A leucine on one helix of the Type-1 secretion protein from Salmonella enterica lay where the binding loops of a designed nanobody came together. That protein was our target. Every structure and outcome here was computed by a predictive model, and none was measured at the bench.

The target sequence was: MVTTHDVLFTGTIESNFALKPQNDRGRVLKALHLANCGFILQHPMGLKFPVNFMAKNLSSGQQQQLLLARSLSSNASVFLWDEPTSNLDENTEKQIFDNLDEFIHGKTLIMVTHRRYLIKYFDRVLVMKGGKIIRDCSPDKLLM

The nanobody started as: EVQLVESGGGLVQAGGSLRLSCVASGITIADDYVAWYRQPPGNERDWVATIFESSITLADSVKGRFTVSRDNAKNTLYLQMNSLEPEDTATYYCWDFVEDIWGQGTLVTVSS

Backbone model:
């Protein structure tokens, strides 16, 4: 589950992902790509890029992208994301969801968002009010 | 064991073209993130272009002028540089993200 309370650990990019054998570097690479982490992938330090105390050397959006990548690097088939891209601009967010299209085939993504334009990336939308589901429909019925 | 070897650099006039090659051994380029960087004289290395899976990305400064491609059978990454400008003068490197390995570089000099 990815939330606004998740944190990156002081260390490096690699140490924040390094719970798996060497061949998991391919999964980390793909996850960083899917989460549009160009600021790491295009940086000469790559996986050795530092994460300072409280991730102060990274913007809040960059922190969200890395947390998202860490979630995507798992072997999970079900993903639960709570406002995972709230600090990202619309263009960056759209690029991430465009990247995810092929990756999520055969997987389940459940996401909470306040950003209406994201519903087009999903098969099913639940609209919540007062703790109750008031709509349960395809995005087409909400986008017109 | 893992090696990246760049070639194709040289002296070219502004407006000209060059094609750089990066031949890999010890890794499979198709399965990896391998990118082009350049280091202008007296400056830090800057990212230029990447191909990964079906995605191609280019730095804003080279969009429309440079293209990147890959020949998986030859395990080779290419950088096609067109409409070269003096500002493109640099040593060009390829780099593998997973192994953190750089090539030796190939010098491109663009004269005005």

Numbering runs sequentially along each chain, not by an antibody scheme, which makes that leucine L29. A script made each mutant from the best design so far, which I'll call the reference. Changed positions always belong to the nanobody, and the residues they touch to the target.

We begin in CDR3, with V to Y at position 98. The valine rested against R25 and L29, and its backbone hydrogen-bonded to R25. Predicted affinity was lower. The mutant could not be placed reliably on the target, so I have no new contacts to describe, but an aromatic ring may have been too bulky here.

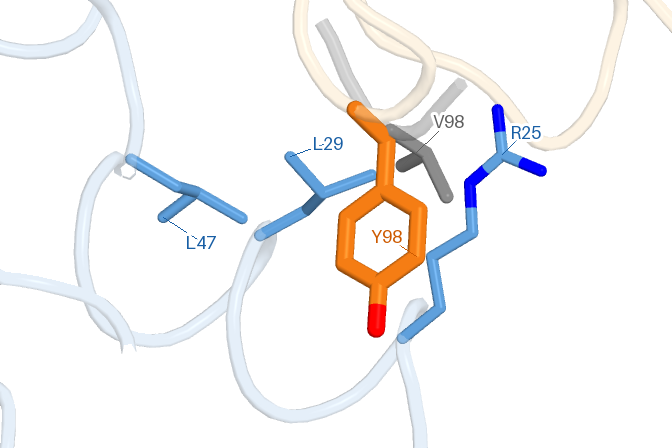
V to Y at position 98 near R25, L29 and L47, with the old side chain gray, the new one orange and target residues blue. These views use one predicted model apiece and draw its polar contacts as dashes; a bond that most other predictions lack is treated as absent in the text.

Next came F to Y at position 52, in CDR2, where the phenylalanine lay against L29, K30 and H33. The predicted effect was negative, and the binding geometry was uncertain. Tyrosine adds only a hydroxyl, and the contacts did not explain why it hurt in this background.

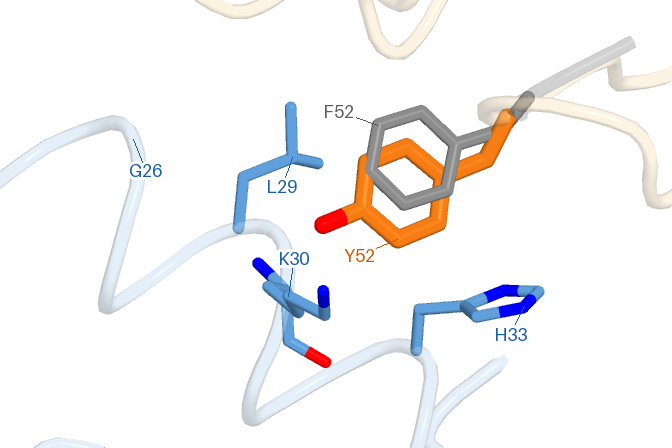
F to Y at position 52, overlaid on the reference pose, with target G26, L29, K30 and H33.

Back in CDR3, the script tried D to A at position 100. The aspartate formed a salt bridge with K48. Predicted binding was weaker, with no dependable model of the complex. Removing that charge pair may have mattered, at least in the starting design.

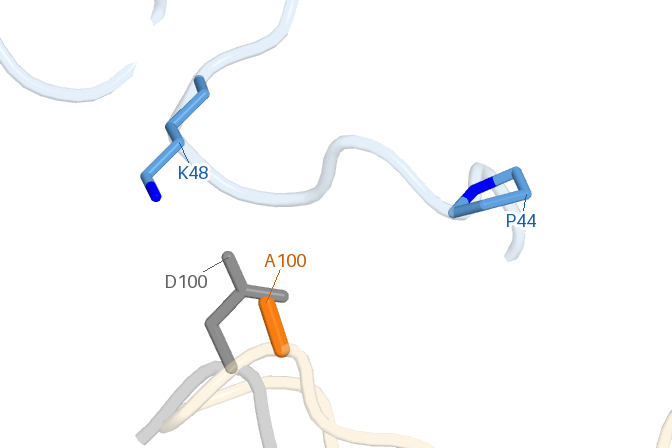
D to A at position 100, beside target P44 and K48.

The following mutant combined E to L at position 53, S to A at 55, F to L at 97 and D to F at 100. E53 and D100 formed salt bridges with K30 and K48 respectively, and S55 hydrogen-bonded to H33. F97 sat in a largely hydrophobic pocket made by L29, L32, I40, L41, G46 and L47. Predicted affinity came out lower, and the placement was unresolved. Polar partners and a pocket-filling ring went together, so no single change could be blamed.

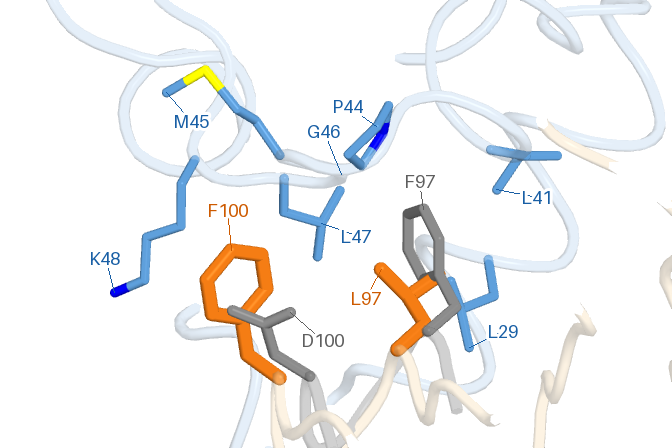
F to L at position 97 and D to F at 100, with target L29, L41, P44, L47 and K48.

Still on the starting design, we come to V to L at position 98, the valine that touched R25 and L29. Predicted binding was much stronger, and this mutant became the reference. Leucine kept both contacts and the backbone hydrogen bond, while the nanobody's W95 gained packing against P44. Its extra carbon probably gave a snugger fit along the helix without the bulk of tyrosine.

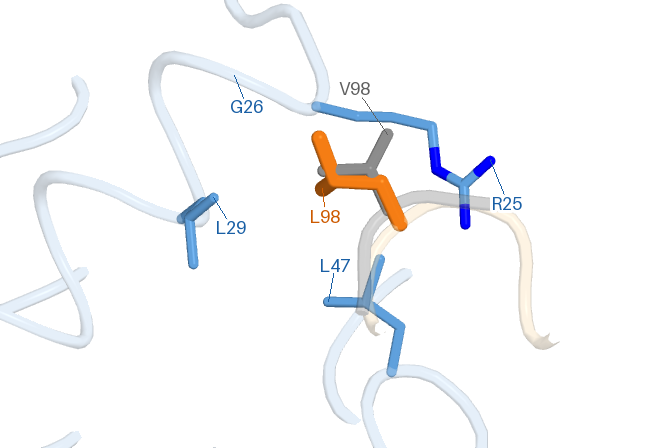
V to L at position 98, with target R25, G26, L29 and L47.

With L98 in place, the script made E to Y at position 53 and T to L at 57, both in CDR2. The glutamate paired with K30, and the threonine only grazed Q42. The predicted effect was strongly negative. No trustworthy pose emerged; losing the charge opposite K30 was one possible cause, though the changes were not separated.

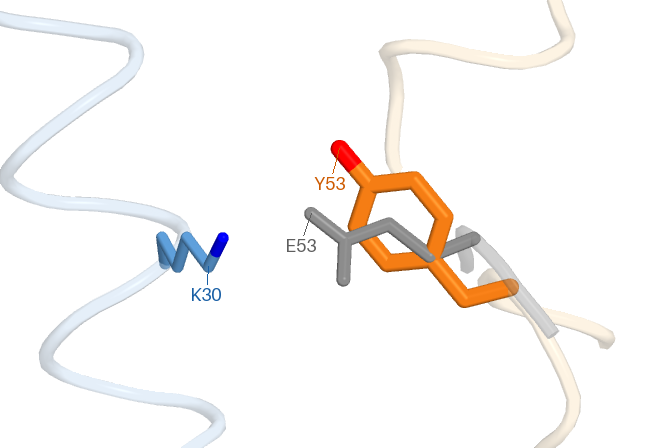
E to Y at position 53, beside target K30.

Then came F to Y at position 52, T to N at 57, E to D at 99 and D to A at 100. In the reference, F52 lay against L29 and H33, T57 brushed Q42, E99 hardly reached R25, and D100 paired with K48. Predicted affinity was higher, and all four changes were carried forward.

Y52 now touched K30 as well as L29 and H33, N57 had no consistent partner, D99 formed a salt bridge with R25, and A100 skimmed P44 and M45. The nanobody's W95 traded contact with G46 for H43. Notice that Y52 and A100 had each done poorly alone in the starting design. The new salt bridge may have offset the lost one, or L98 may have made the interface more forgiving.

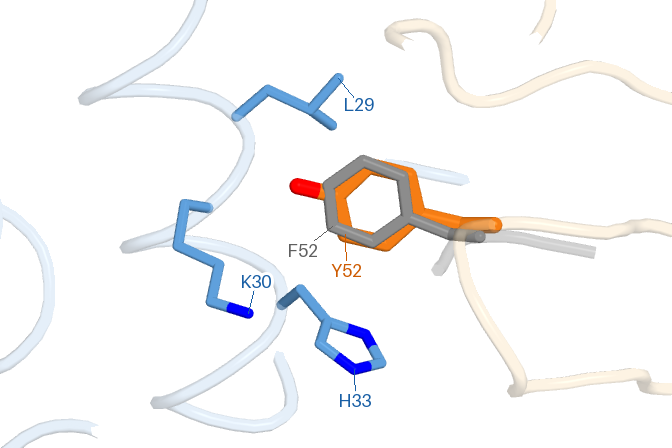
F to Y at position 52, with target L29, K30 and H33.

From this reference came T to N at position 50 and Y to M at 52. T50, in CDR2, lightly touched Q42, while Y52 spanned L29, K30 and H33. Predicted binding was much weaker. N50 held no lasting contact, and M52 kept L29 and H33 but not K30. Elsewhere in the nanobody, E53 stopped packing against K30 and W95 against H43, although Y33 gained a hydrogen bond to the backbone of L41. A ring may suit this helix face better than a flexible chain, but N50 could have shared the blame.

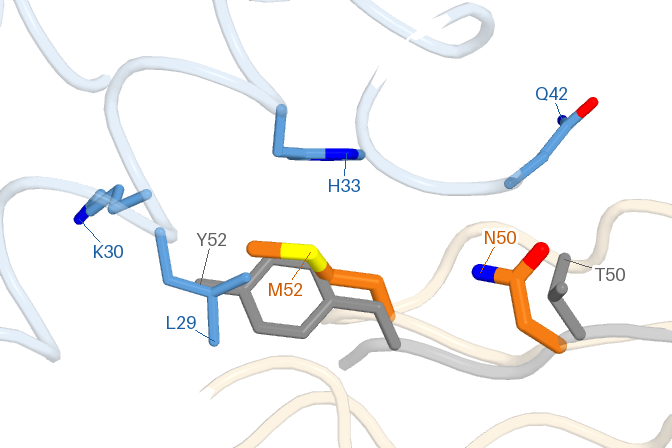
Y to M at position 52 and T to N at 50, with target L29, K30, H33 and Q42.

Another pair was Y to I at position 33, in CDR1, and T to Q at 50. The tyrosine leaned on L29 and L41, and the threonine just reached Q42. Predicted affinity was essentially unchanged, so the reference stayed. I33 met the same leucines, and Q50 brushed L41 and Q42. Apparently an aliphatic side chain could cover this hydrophobic patch too.

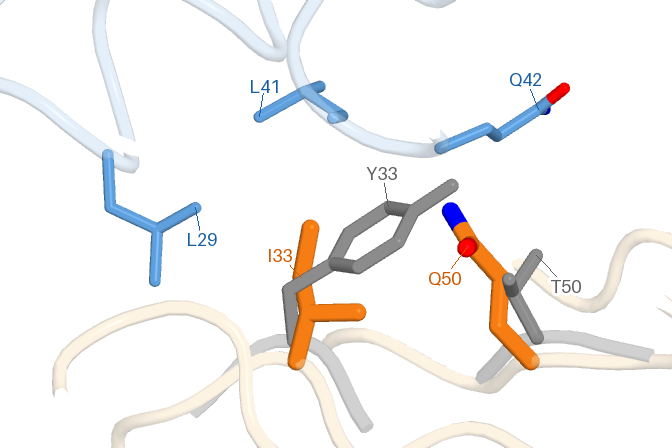
Y to I at position 33 and T to Q at 50, with target L29, L41 and Q42.

Now consider Y to L at position 33, E to D at 53, S to R at 55 and A to D at 100. Y33 touched L29 and L41, and E53 paired with K30. S55 had only glancing contact with H33, as did A100 with P44 and M45. The predicted effect was roughly neutral, and the changes were not kept.

L33 held both leucines, while the shorter D53 let go of K30. R55 lay against H33 and hydrogen-bonded to the target's N99, D100 recovered the bridge to K48, and the nanobody's W95 went from H43 back to G46. Gains and losses may have cancelled.

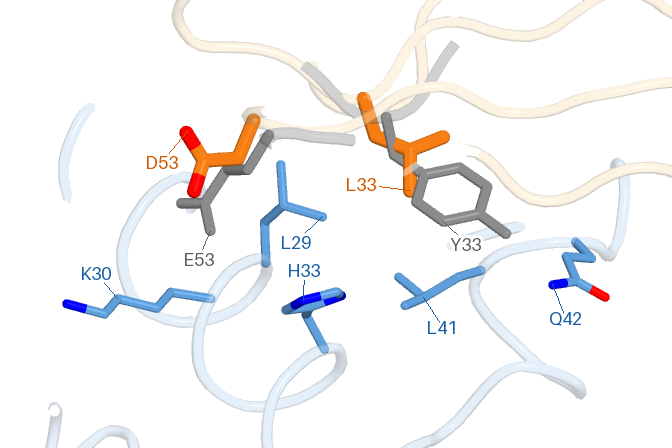
Y to L at position 33 and E to D at 53, with target L29, K30, H33, L41 and Q42.

The script next paired Y to I at position 33 with F to T at 97. Both old rings touched L29 and L41, with F97 reaching the rest of the pocket as well. Predicted affinity was far lower, and the nanobody had no settled position. Since I33 had been tolerated earlier, suspicion fell on threonine, probably too small and polar for the pocket.

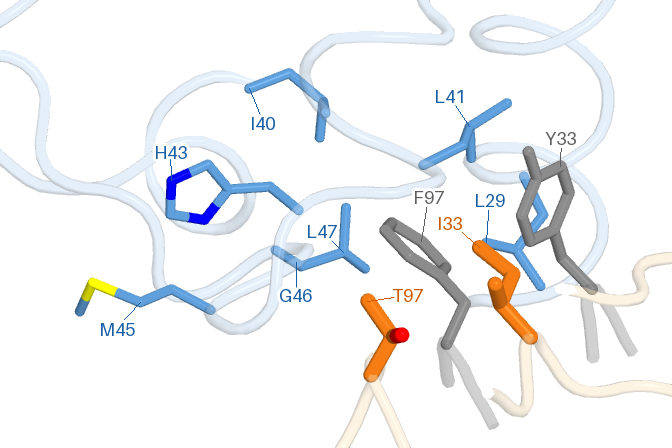
F to T at position 97 and Y to I at 33, with target L29, I40, L41, G46 and L47.

What about S to Y at position 55 with F to Y at 97? The serine skimmed H33, and the phenylalanine occupied the pocket. Binding was predicted to be much weaker, with no reliable arrangement of the chains. Burying a hydroxyl among hydrophobic side chains is often costly, although the larger residue at 55 could also have interfered.

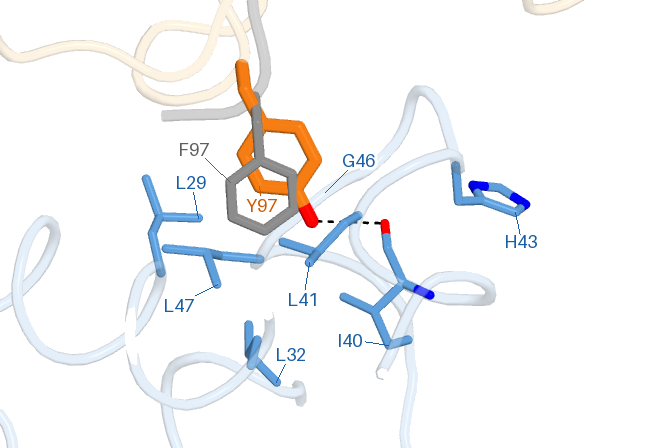
F to Y at position 97, among target L29, L32, I40, L41 and L47.

We turn to N to D at position 57 and A to I at 100. The asparagine had no regular partner, and the alanine grazed P44 and M45. The predicted effect was negative. D57 made faint contact with Q42, and I100 rested against K48. Those added contacts did not explain the decline.

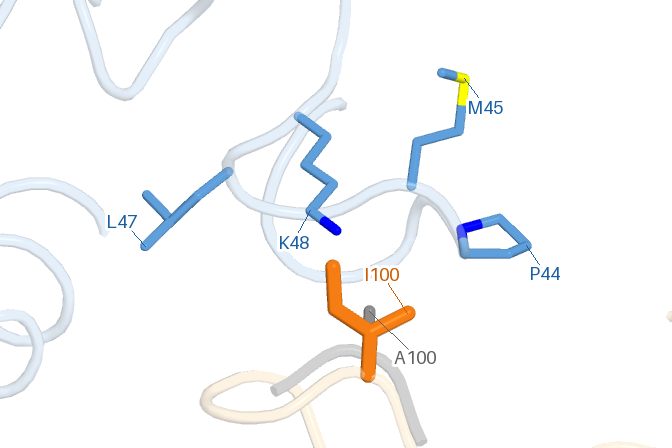
A to I at position 100, with target P44, M45, L47 and K48.

The next mutant carried Y to L at position 33 and W to R at 95. Y33 covered L29 and L41, while W95, in CDR3, lay against H43 and P44 and hydrogen-bonded to the backbone of P44. Predicted binding was stronger, and both changes entered the reference.

L33 retained both leucines. R95 kept the packing and hydrogen bond at P44 without packing against H43, and the nanobody's framework residue Y37 gained packing against Q42. Replacing two large rings may have let the framework settle closer, but neither change was tested alone.

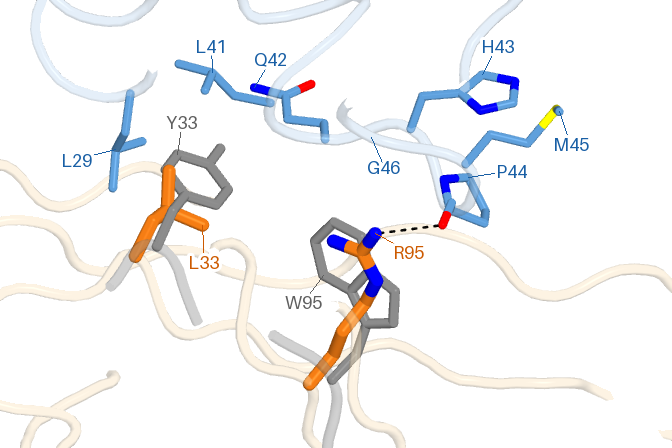
W to R at position 95 and Y to L at 33, with target L29, L41, Q42, H43 and P44.

On that background came Y to K at position 52, E to F at 53, R to P at 95 and F to W at 97. Y52 spanned L29, K30 and H33, E53 paired with K30, R95 held P44, and F97 filled the pocket. The predicted effect was large and negative, leaving no credible pose to inspect. Lysine near K30, proline's backbone constraint, the lost salt bridge and an oversized ring were all plausible causes.

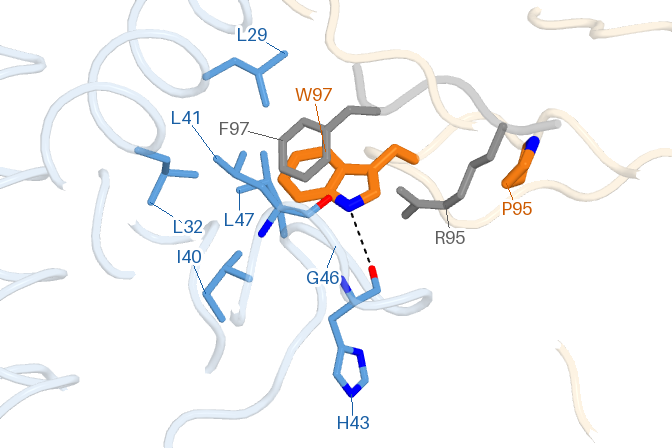
F to W at position 97 and R to P at 95, with target L29, L32, L41, H43 and L47.

A single change followed, R to T at position 95, where arginine touched P44 and bonded to its backbone. Predicted affinity stayed about level, and the reference kept R95. T95 made no persistent contact, while the nanobody's Y37 exchanged its packing against Q42 for a hydrogen bond to the backbone of H43. This suggested that arginine's own contacts were dispensable, or readily compensated.

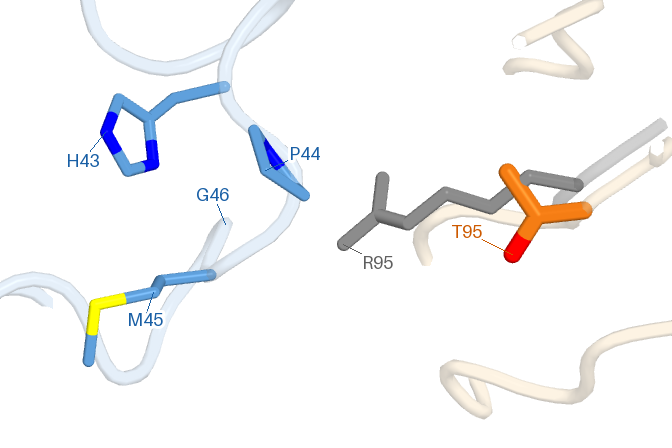
R to T at position 95, with target H43, P44, M45 and G46.

The script also tried L to F at position 33, T to H at 50, S to L at 55 and D to W at 99. L33 met L29 and L41, T50 brushed Q42, S55 grazed H33, and D99 paired with R25. Predicted affinity was much lower, and the complex could not be modelled with confidence. Every replacement was larger, so crowding may have added to the loss of the salt bridge.

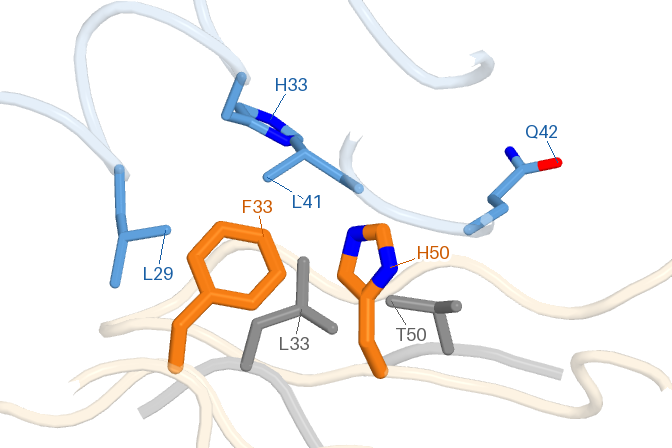
L to F at position 33 and T to H at 50, with target L29, H33, L41 and Q42.

Another mutant combined L to M at position 33, Y to R at 52, F to M at 97 and L to D at 98. The old residues all touched L29, and between them also covered R25, K30, H33 and the pocket. Predicted binding was far weaker, and the pose was uncertain. Placing charges beside L29 while removing the pocket's ring probably disrupted the hydrophobic center.

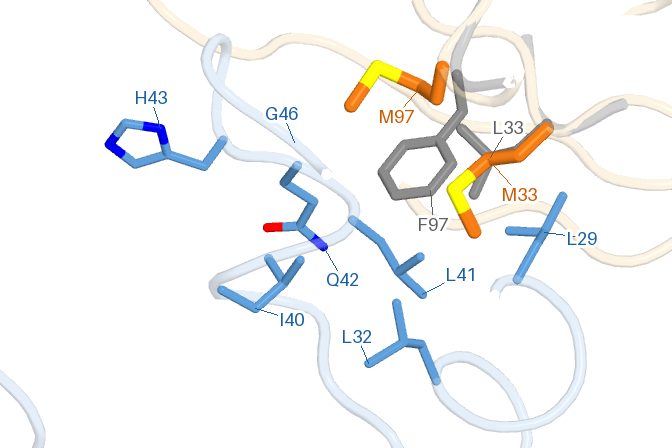
F to M at position 97 and L to M at 33, overlaid on the reference pose, with target L29, L32, I40, L41 and L47.

The best design overall was therefore the reference carrying L33, Y52, N57, R95, L98, D99 and A100. Its predicted affinity was far higher than that of the start, and its interface was modelled with confidence.

Its sequence was: EVQLVESGGGLVQAGGSLRLSCVASGITIADDLVAWYRQPPGNERDWVATIYESSINLADSVKGRFTVSRDNAKNTLYLQMNSLEPEDTATYYCRDFLDAIWGQGTLVTVSS

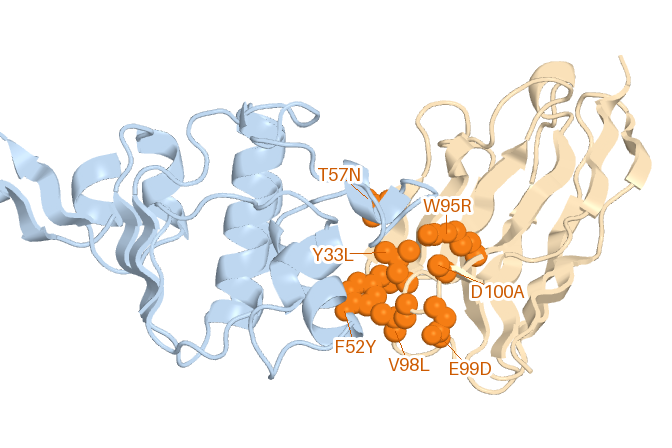
The whole final complex, with the target pale blue, the nanobody pale orange and side chains that differ from the start as orange spheres.

So what did this target want from a binder? The predictions favored hydrophobic cover around its L29 and L41, with phenylalanine at nanobody position 97, leucine at 98 and an aromatic ring at 52. Leucine at 98 was the only gain isolated by a single change. Position 33 accepted leucine, isoleucine or tyrosine. At the rim, the favored design set E53 against K30 and D99 against R25, although individual salt bridges appeared exchangeable. Its framework residues Y37, W47 and W102, never varied, covered the target's Q42 and P44, while position 95 tolerated quite different side chains.

The predictions argued against tyrosine at 98 and, less directly, against charged residues at 52 or 98 and added bulk at several positions at once. They also disfavored every mutant that replaced F97. Those replacements always came with other changes, but the pattern pointed to keeping a plain phenyl ring in that pocket.